# A nanobody against a Bacillota phosphocarrier protein

The starting design is a nanobody (VHH) modelled against two helices and the adjoining loops of a phosphocarrier protein from Bacillota.

Target: MKEEVFKVALETGLHARPAGILVKAAGAFKSRIELSAHGRTAPAKSIVGIMGLGAEKGDEVTVKAEGPDEEQAVKAMGAYLTGEKQ

Starting nanobody: EVQLVESGGGLVQAGDSLRLSCTASGRISSDAFMAWFRQAPGKEREFVSVIHWEEGFADYADSVRGRFSISADSAKNTVYLQMNSLKPEDTAVYYCAVTQRPKYARLDREEYYDHWGQGTQVTVSS

Predicted complex (target, then binder):
Amino acid sequence: MKEEVFKVALETGLHARPAGILVKAAGAFKSRIELSAHGRTAPAKSIVGIMGLGAEKGDEVTVKAEGPDEEQAVKAMGAYLTGEKQ
Amino acid sequence: EVQLVESGGGLVQAGDSLRLSCTASGRISSDAFMAWFRQAPGKEREFVSVIHWEEGFADYADSVRGRFSISADSAKNTVYLQMNSLKPEDTAVYYCAVTQRPKYARLDREEYYDHWGQGTQVTVSS
Repeated sequence: MKEEVFKVALETGLHARPAGILVKAAGAFKSRIELSAHGRTAPAKSIVGIMGLGAEKGDEVTVKAEGPDEEQAVKAMGAYLTGEKQ
Repeated sequence: EVQLVESGGGLVQAGDSLRLSCTASGRISSDAFMAWFRQAPGKEREFVSVIHWEEGFADYADSVRGRFSISADSAKNTVYLQMNSLKPEDTAVYYCAVTQRPKYARLDREEYYDHWGQGTQVTVSS
């Protein structure tokens, strides 16, 4: 299991299009991935769940992954949340 | 202004499949989400499925995940809901909805949708 906290750098936060892109990227991994913010937790593969986190720019998001590619999964989610990858 | 018309509802047996269509008149924004909700007698309207119009990102309520599939055909300005392995519990009026400005939207909450169709009845008998 791998877990790391990232600060959201996305200007609009995790709204519709950025959320959808993150969800699509999560689908490339075999690990179970969860994101948490504001006391809520959602599967990274659920656009409803991810948008429901209410994560805005500057918020902290915890990424938790468990599986054969868990480290790569956390790294990829973090790169997206921090604006390093688009 | 966008108008939505659902079709494809009917009476079927448990285990059957049915495909609903929702055709939009007017422009659908590339960033729009289109959704299906349903309302059984005496119950509140509940979320069924959602799709991002341009990119095809989709999600489902847990009660239908694995049985229902949502898709979009931009050439026909239409969204479909393929409903497989239908159960009596799926009996409801099914509504199509769109939100054209989904910033900060709670996609499973009806108050975030701008336009609604009139609904189509699906009845599943045992």

Residues are numbered sequentially along each chain, not by an antibody scheme. Nanobody residues F33, F47, L107 and D108 gather around a hydrophobic patch formed by the target's I47, V48 and M51. In CDR2, D59 hydrogen-bonds to target S46 and the backbone just after it. On the other helix, the nanobody's E54 and E55 form salt bridges with target R17, and its F57 lies against target G20, I21 and K24.

Every structure and every change in binding described here is a prediction, and none is a measurement. Each candidate is made by editing the parent, the best nanobody so far, and is compared with it.

## Around the target's I47 and V48

What does L107W do in CDR3? It is predicted to weaken binding greatly. The parent's leucine nestles against target I47, V48 and M51, while the tryptophan candidate has no reliable pose. The indole is also hydrophobic, but probably too large for the space.

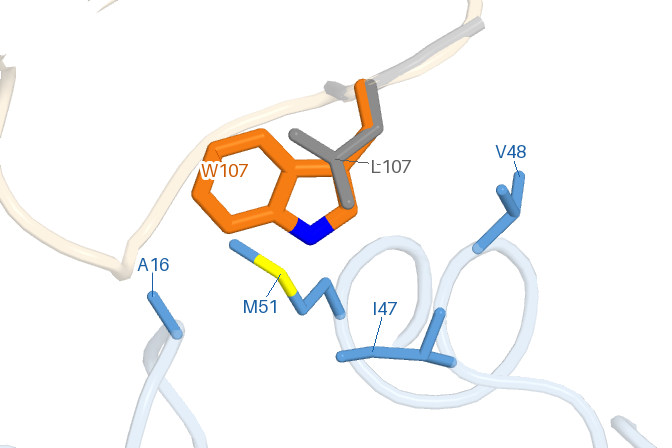
L107W laid onto the parent's pose near target I47, V48 and M51, with the old side chain gray, the new one orange and target residues blue. Here and below, any dashes link polar atoms that lie close in one sampled model; the text counts only contacts that most of the models share.

How does D59T fare in CDR2? The calculation strongly disfavors it. Aspartate hydrogen-bonds to target S46 and the backbone of I47 and V48, but with threonine the complex cannot be placed with confidence. A carboxylate suits the exposed NH groups at the start of a helix, and a short, neutral side chain is probably a poor substitute.

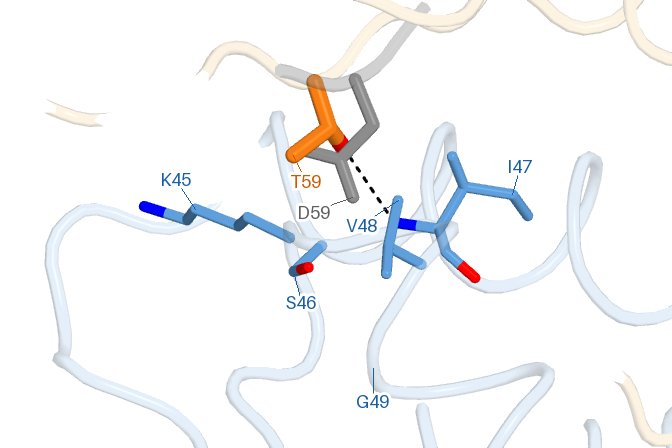
D59T beside target S46, I47 and V48.

## CDR3 and its CDR2 neighbors

What follows from Y104G in CDR3? Predicted binding is improved. Tyrosine rests against target E56, whereas glycine makes no lasting contact, so the contacts do not explain the gain. Glycine may let the loop settle more comfortably. This candidate becomes the parent.

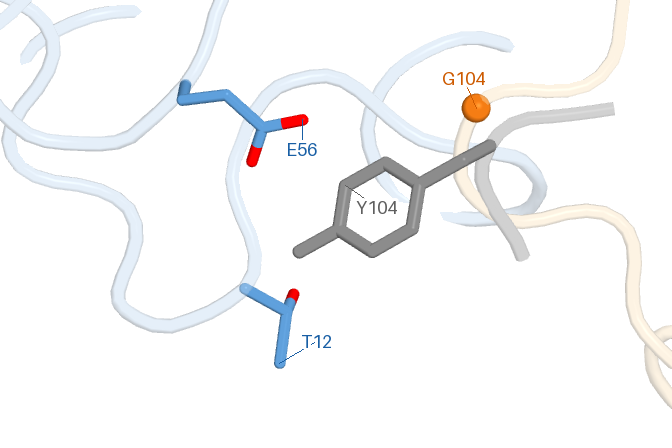
Y104G with target T12 and E56.

How does V50I+F57G+D59E, all in CDR2, compare? It is a poorer predicted binder. I50 gains packing on target I47, and E59 still bonds to target S46 and the nearby backbone. G57, however, gives up the ring's contacts with target G20, I21 and K24, and the nanobody's F47, E55 and P102 also lose packing. Uncovering the helix is a plausible cost, although no edit is isolated.

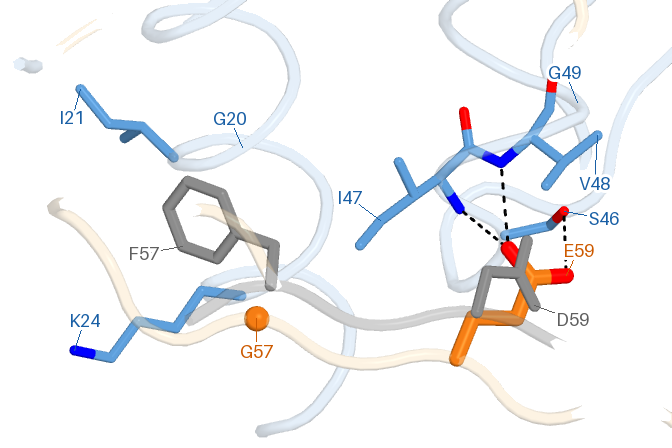
D59E and F57G near target G20, I21, K24, S46, I47 and V48.

What about A105G+D108N in CDR3? The calculation favors the pair, and both edits are carried forward. Locally little changes: position 105 still grazes target M51, now also H15, and N108 lies against target V48 as aspartate does. Elsewhere, nanobody D31 gains a salt bridge to target R17, while P102 and K103 lose packing. A more flexible loop or a neutral amide beside the hydrophobic valine could each help.

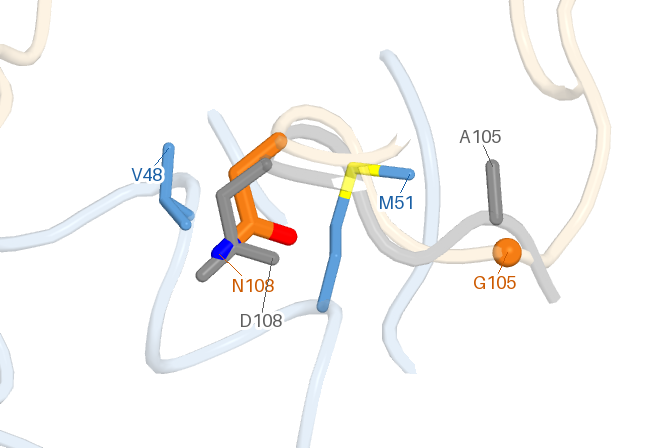
D108N and A105G with target V48 and M51.

## Around the target's R17

What happens with D31Q+E54Y, spanning CDR1 and CDR2? Predicted binding is sharply reduced. Both of the parent's acids form salt bridges with target R17, and neither replacement keeps a steady hold on the target. Losing negative charge around the arginine is the likely cause.

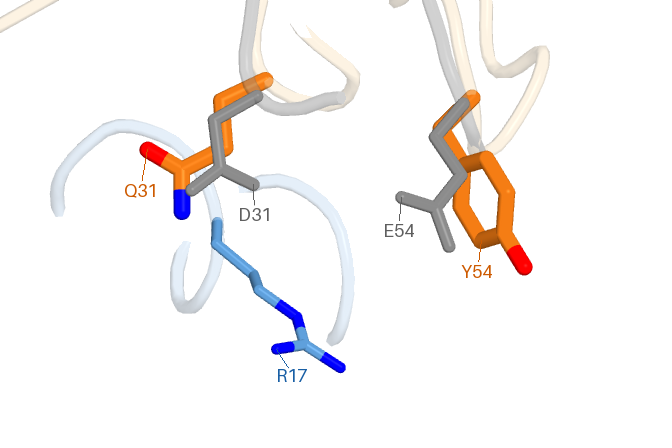
D31Q and E54Y with target R17.

And D31N alone? This edit is predicted to weaken binding. Asparagine is nearly the same shape as aspartate, yet it only brushes target A16 and R17, and the salt bridge is gone. So close a substitution suggests that the charge itself matters here.

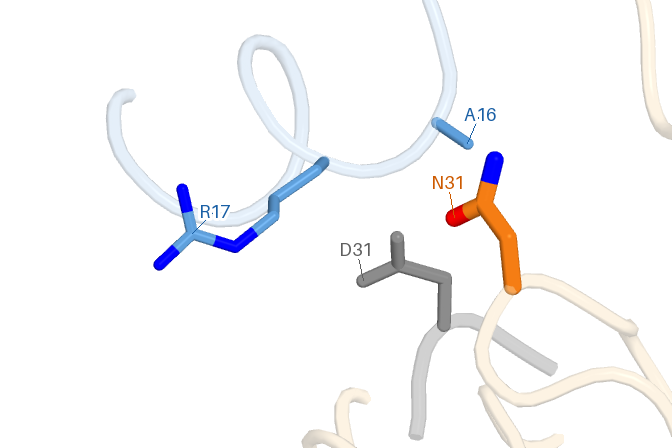
D31N with target A16 and R17.

Where does E54Q+G105M, in CDR2 and CDR3, lead? It gives a much poorer predicted binder. Q54 loses the salt bridge to target R17, and M105, despite its length, only skims target M51. The nanobody also loses D31's salt bridge and D59's bond to the target I47 backbone, though K103 regains packing on target H15. Lost charge pairing probably contributes, but methionine may share the blame.

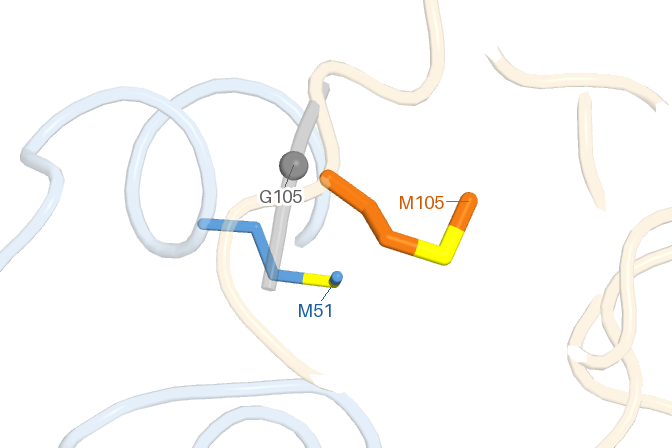
G105M with target M51.

## The face over the target's M51

How does D31L+G105D+L107H, across CDR1 and CDR3, perform? It is heavily disfavored by the calculation, and no dependable pose emerges. L31 cannot form the parent's salt bridge with target R17, D105 introduces charge near target M51, and H107 replaces the leucine covering target I47, V48 and M51 with a polar ring. Any of these could be damaging.

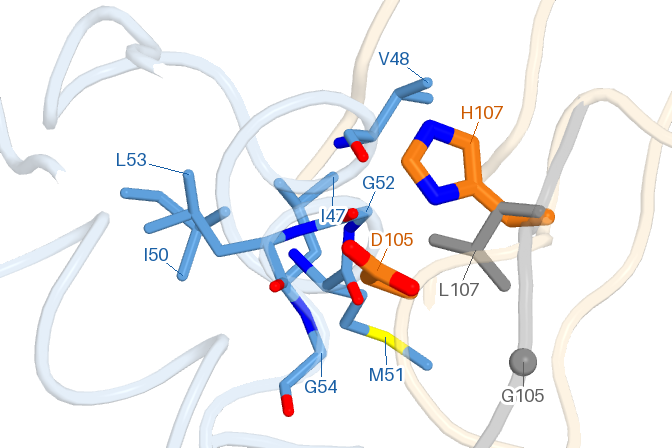
G105D and L107H laid onto the parent's pose near target I47, V48, M51 and G52.

What is the effect of F33P+G105R+L107N in the same loops? Predicted binding is greatly reduced, with no trustworthy placement on the target. In the parent, F33 covers target A16, I47 and M51 alongside L107. Proline and asparagine would strip away much of that hydrophobic cover, while arginine adds bulk and charge next to it. Their separate effects are unknown.

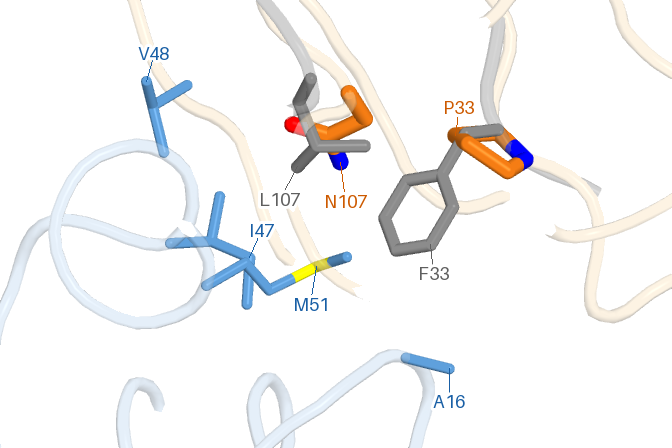
L107N and F33P laid onto the parent's pose near target A16, I47, V48 and M51.

What does Y112N, further along CDR3, change? The candidate is a far poorer predicted binder. Tyrosine only grazes target M51, asparagine has no stable contact, and nanobody D59 loses its bond to the target I47 backbone. These small changes hardly explain so large a drop. The ring may support the fold of CDR3.

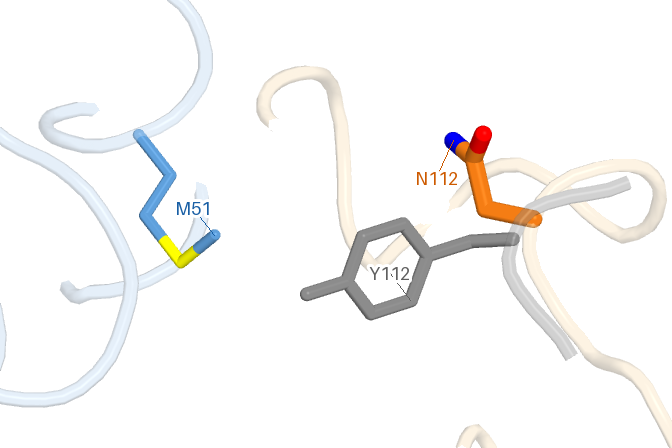
Y112N with target M51.

## The target's R17 helix and the loops nearby

What comes of F57V+T99H+P102V, in CDR2 and CDR3? The combination is predicted to strengthen binding greatly, and it becomes the parent. V57 packs against target V23, K24 and I47, where phenylalanine lies on G20, I21 and K24. V102 meets target T12 and A16, whereas proline scarcely reaches A16. Position 99 has no steady target contact either way.

Nanobody D31 trades its salt bridge for packing on target A16 and a hydrogen bond to the R17 backbone, and nanobody H52 settles against R17. The compact valines may allow a closer fit, but credit belongs to the edits together.

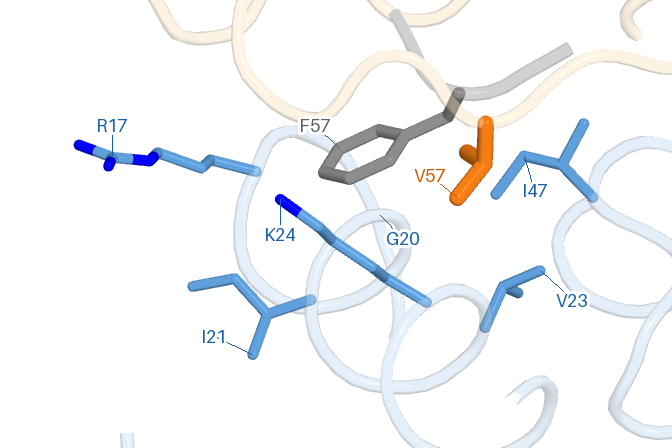
F57V with target G20, I21, V23, K24 and I47.

What if G105A restores the starting residue in CDR3? Predicted binding is reduced. Glycine just touches target M51, while alanine forms a backbone hydrogen bond with target G52, and nanobody K103 gains a salt bridge to target E56. Meanwhile, V102 loses its packing on target A16, and H52 on target G20. The methyl group may shift the loop enough to outweigh the new bonds.

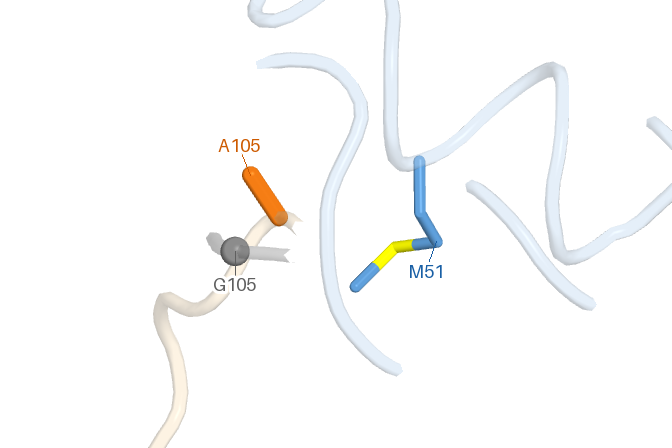
G105A with target M51.

How does D31Y+D59E, in CDR1 and CDR2, turn out? The calculation disfavors it by a wide margin. Y31 packs on target A16 and R17 but lacks aspartate's bond to the R17 backbone. E59 keeps the bonds to target S46 and V48 and adds one to the I47 backbone. Nanobody F47, E54 and E55 lose packing, although K103 pairs with target E56. Either larger side chain could be displacing its neighbors.

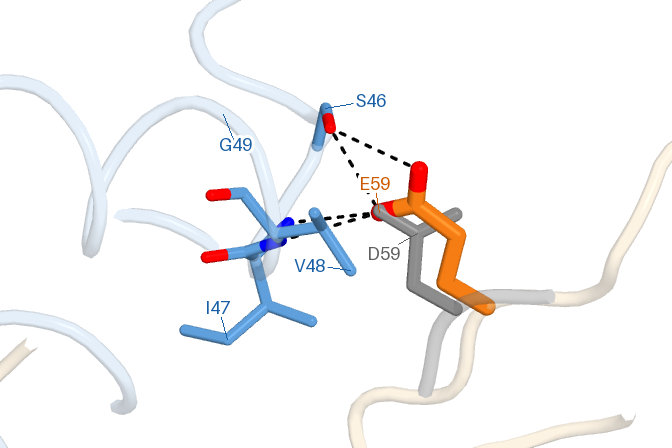
D59E with target S46, I47 and V48.

What about H52Y+Y112L, in CDR2 and CDR3? The pair is predicted to weaken binding severely. Y52 lies against target R17 and G20 as histidine does, and L112 loses the faint contact with target M51. Nanobody D31 comes away from target A16 and R17, and E54 loses packing on R17. Crowding at position 52 is possible, but given Y112N, removing tyrosine 112 could account for much of the drop.

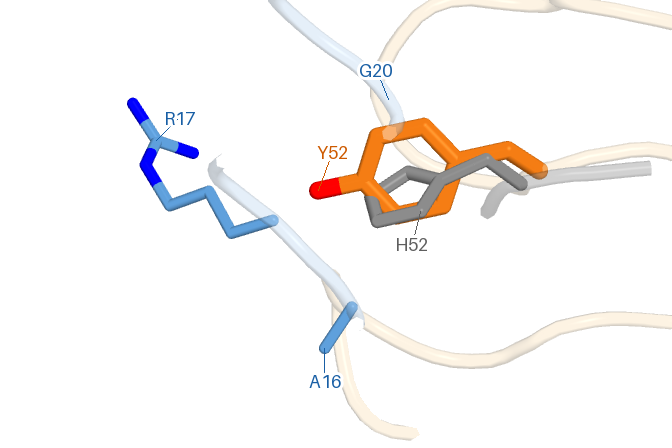
H52Y with target A16, R17 and G20.

What does V102Y do in CDR3? It makes a poorer predicted binder. Tyrosine keeps valine's packing on target T12 and A16 and adds a hydrogen bond to the T12 backbone, while nanobody H52 loses packing on target G20. The contacts give no clear reason, though the larger ring may disturb how the nanobody sits.

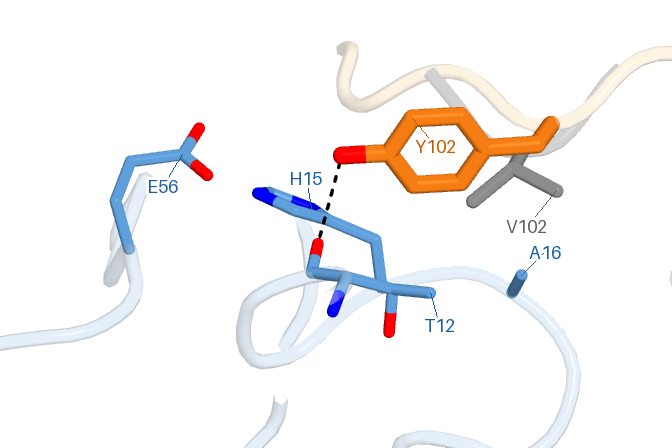
V102Y with target T12, H15 and A16.

How does S30G+D59R, in CDR1 and CDR2, fare? Predicted binding is drastically reduced, and the pose becomes uncertain. The parent's S30 only brushes target R17, whereas D59 bonds to target S46 and the V48 backbone. Arginine brings a long, positive hydrogen-bond donor to a site suited to an acceptor, making it the likelier cause, although it is not tested alone.

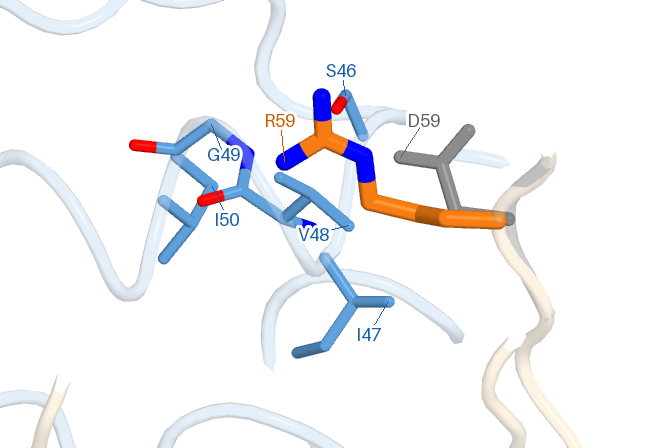
D59R laid onto the parent's pose near target S46, I47 and V48.

What follows from H52T in CDR2? Predicted binding is essentially unchanged, and the parent is kept. Histidine packs on target R17 and G20, while threonine merely skims G20. Nanobody D31 loses its contacts with target A16 and R17, and F33 its packing on target I47. In exchange, E55 gains packing and a backbone hydrogen bond with target K24, and D59 packs on I47. The gains and losses appear to balance.

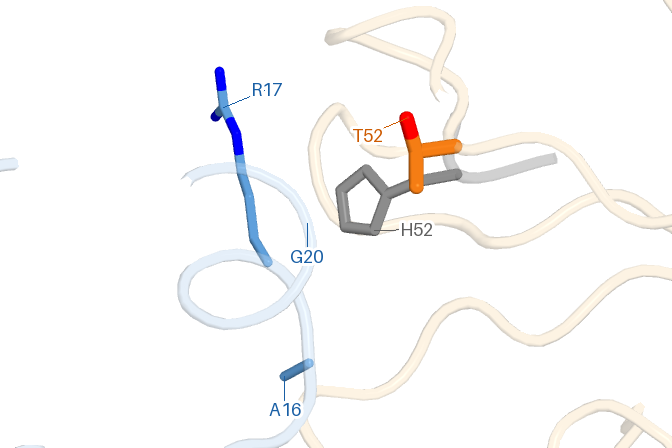
H52T with target A16, R17 and G20.

And E54D+V102W, in CDR2 and CDR3? This is a much poorer predicted binder. The shorter D54 keeps the salt bridge with target R17 but no longer packs against it, and W102 retains target T12 but loses A16. Nanobody V57 gains packing on target G20, while H52 loses it and E55 loses packing on R17. As with V102Y, bulk may be unwelcome, but the shortened acid could also contribute.

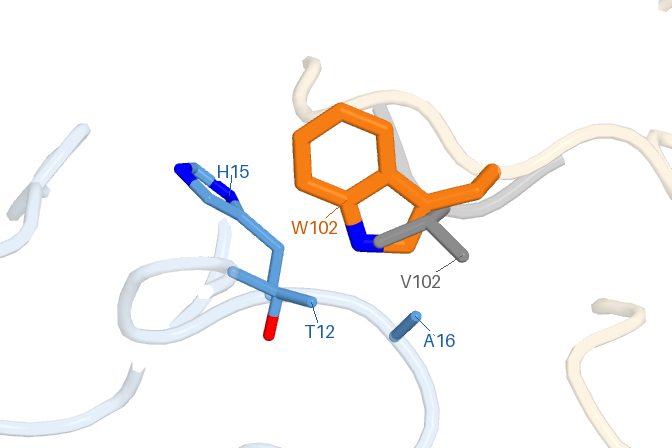
V102W with target T12, H15 and A16.

## What this target wants from a binder

The best design carries F57V+T99H+P102V+Y104G+A105G+D108N. It is a far better predicted binder than the start, with a confidently modelled interface.

Final nanobody: EVQLVESGGGLVQAGDSLRLSCTASGRISSDAFMAWFRQAPGKEREFVSVIHWEEGVADYADSVRGRFSISADSAKNTVYLQMNSLKPEDTAVYYCAVHQRVKGGRLNREEYYDHWGQGTQVTVSS

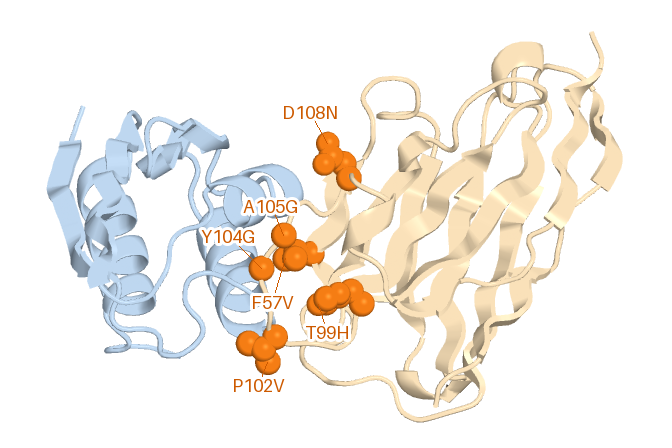
The final complex, with the target pale blue, the nanobody pale orange and side chains that differ from the start as orange spheres.

The predictions favor closely fitting hydrophobic cover over target I47, V48 and M51, supplied by nanobody F33, F47 and L107, with N108 alongside. At the start of that helix they favor aspartate at nanobody position 59, accepting hydrogen bonds from target S46 and the V48 backbone.

Around target R17, they favor acids: nanobody D31 bonds to its backbone, E54 and E55 pair with its charge, and E55 also reaches target K24. The best design has compact valines at 57, against target V23, K24 and I47, and at 102, against target T12 and A16, although these arrive together with H99. In CDR3, the calculation prefers glycine at 104 and 105 and tyrosine at 112, despite their scant target contact. Position 52 accepts histidine or threonine.

The predictions argue against large aromatics at 102 or 107, neutralizing the acids near target R17, and replacing nanobody D59 or Y112. An added hydrogen bond or salt bridge is not enough on its own, since several poorer predicted binders gain one.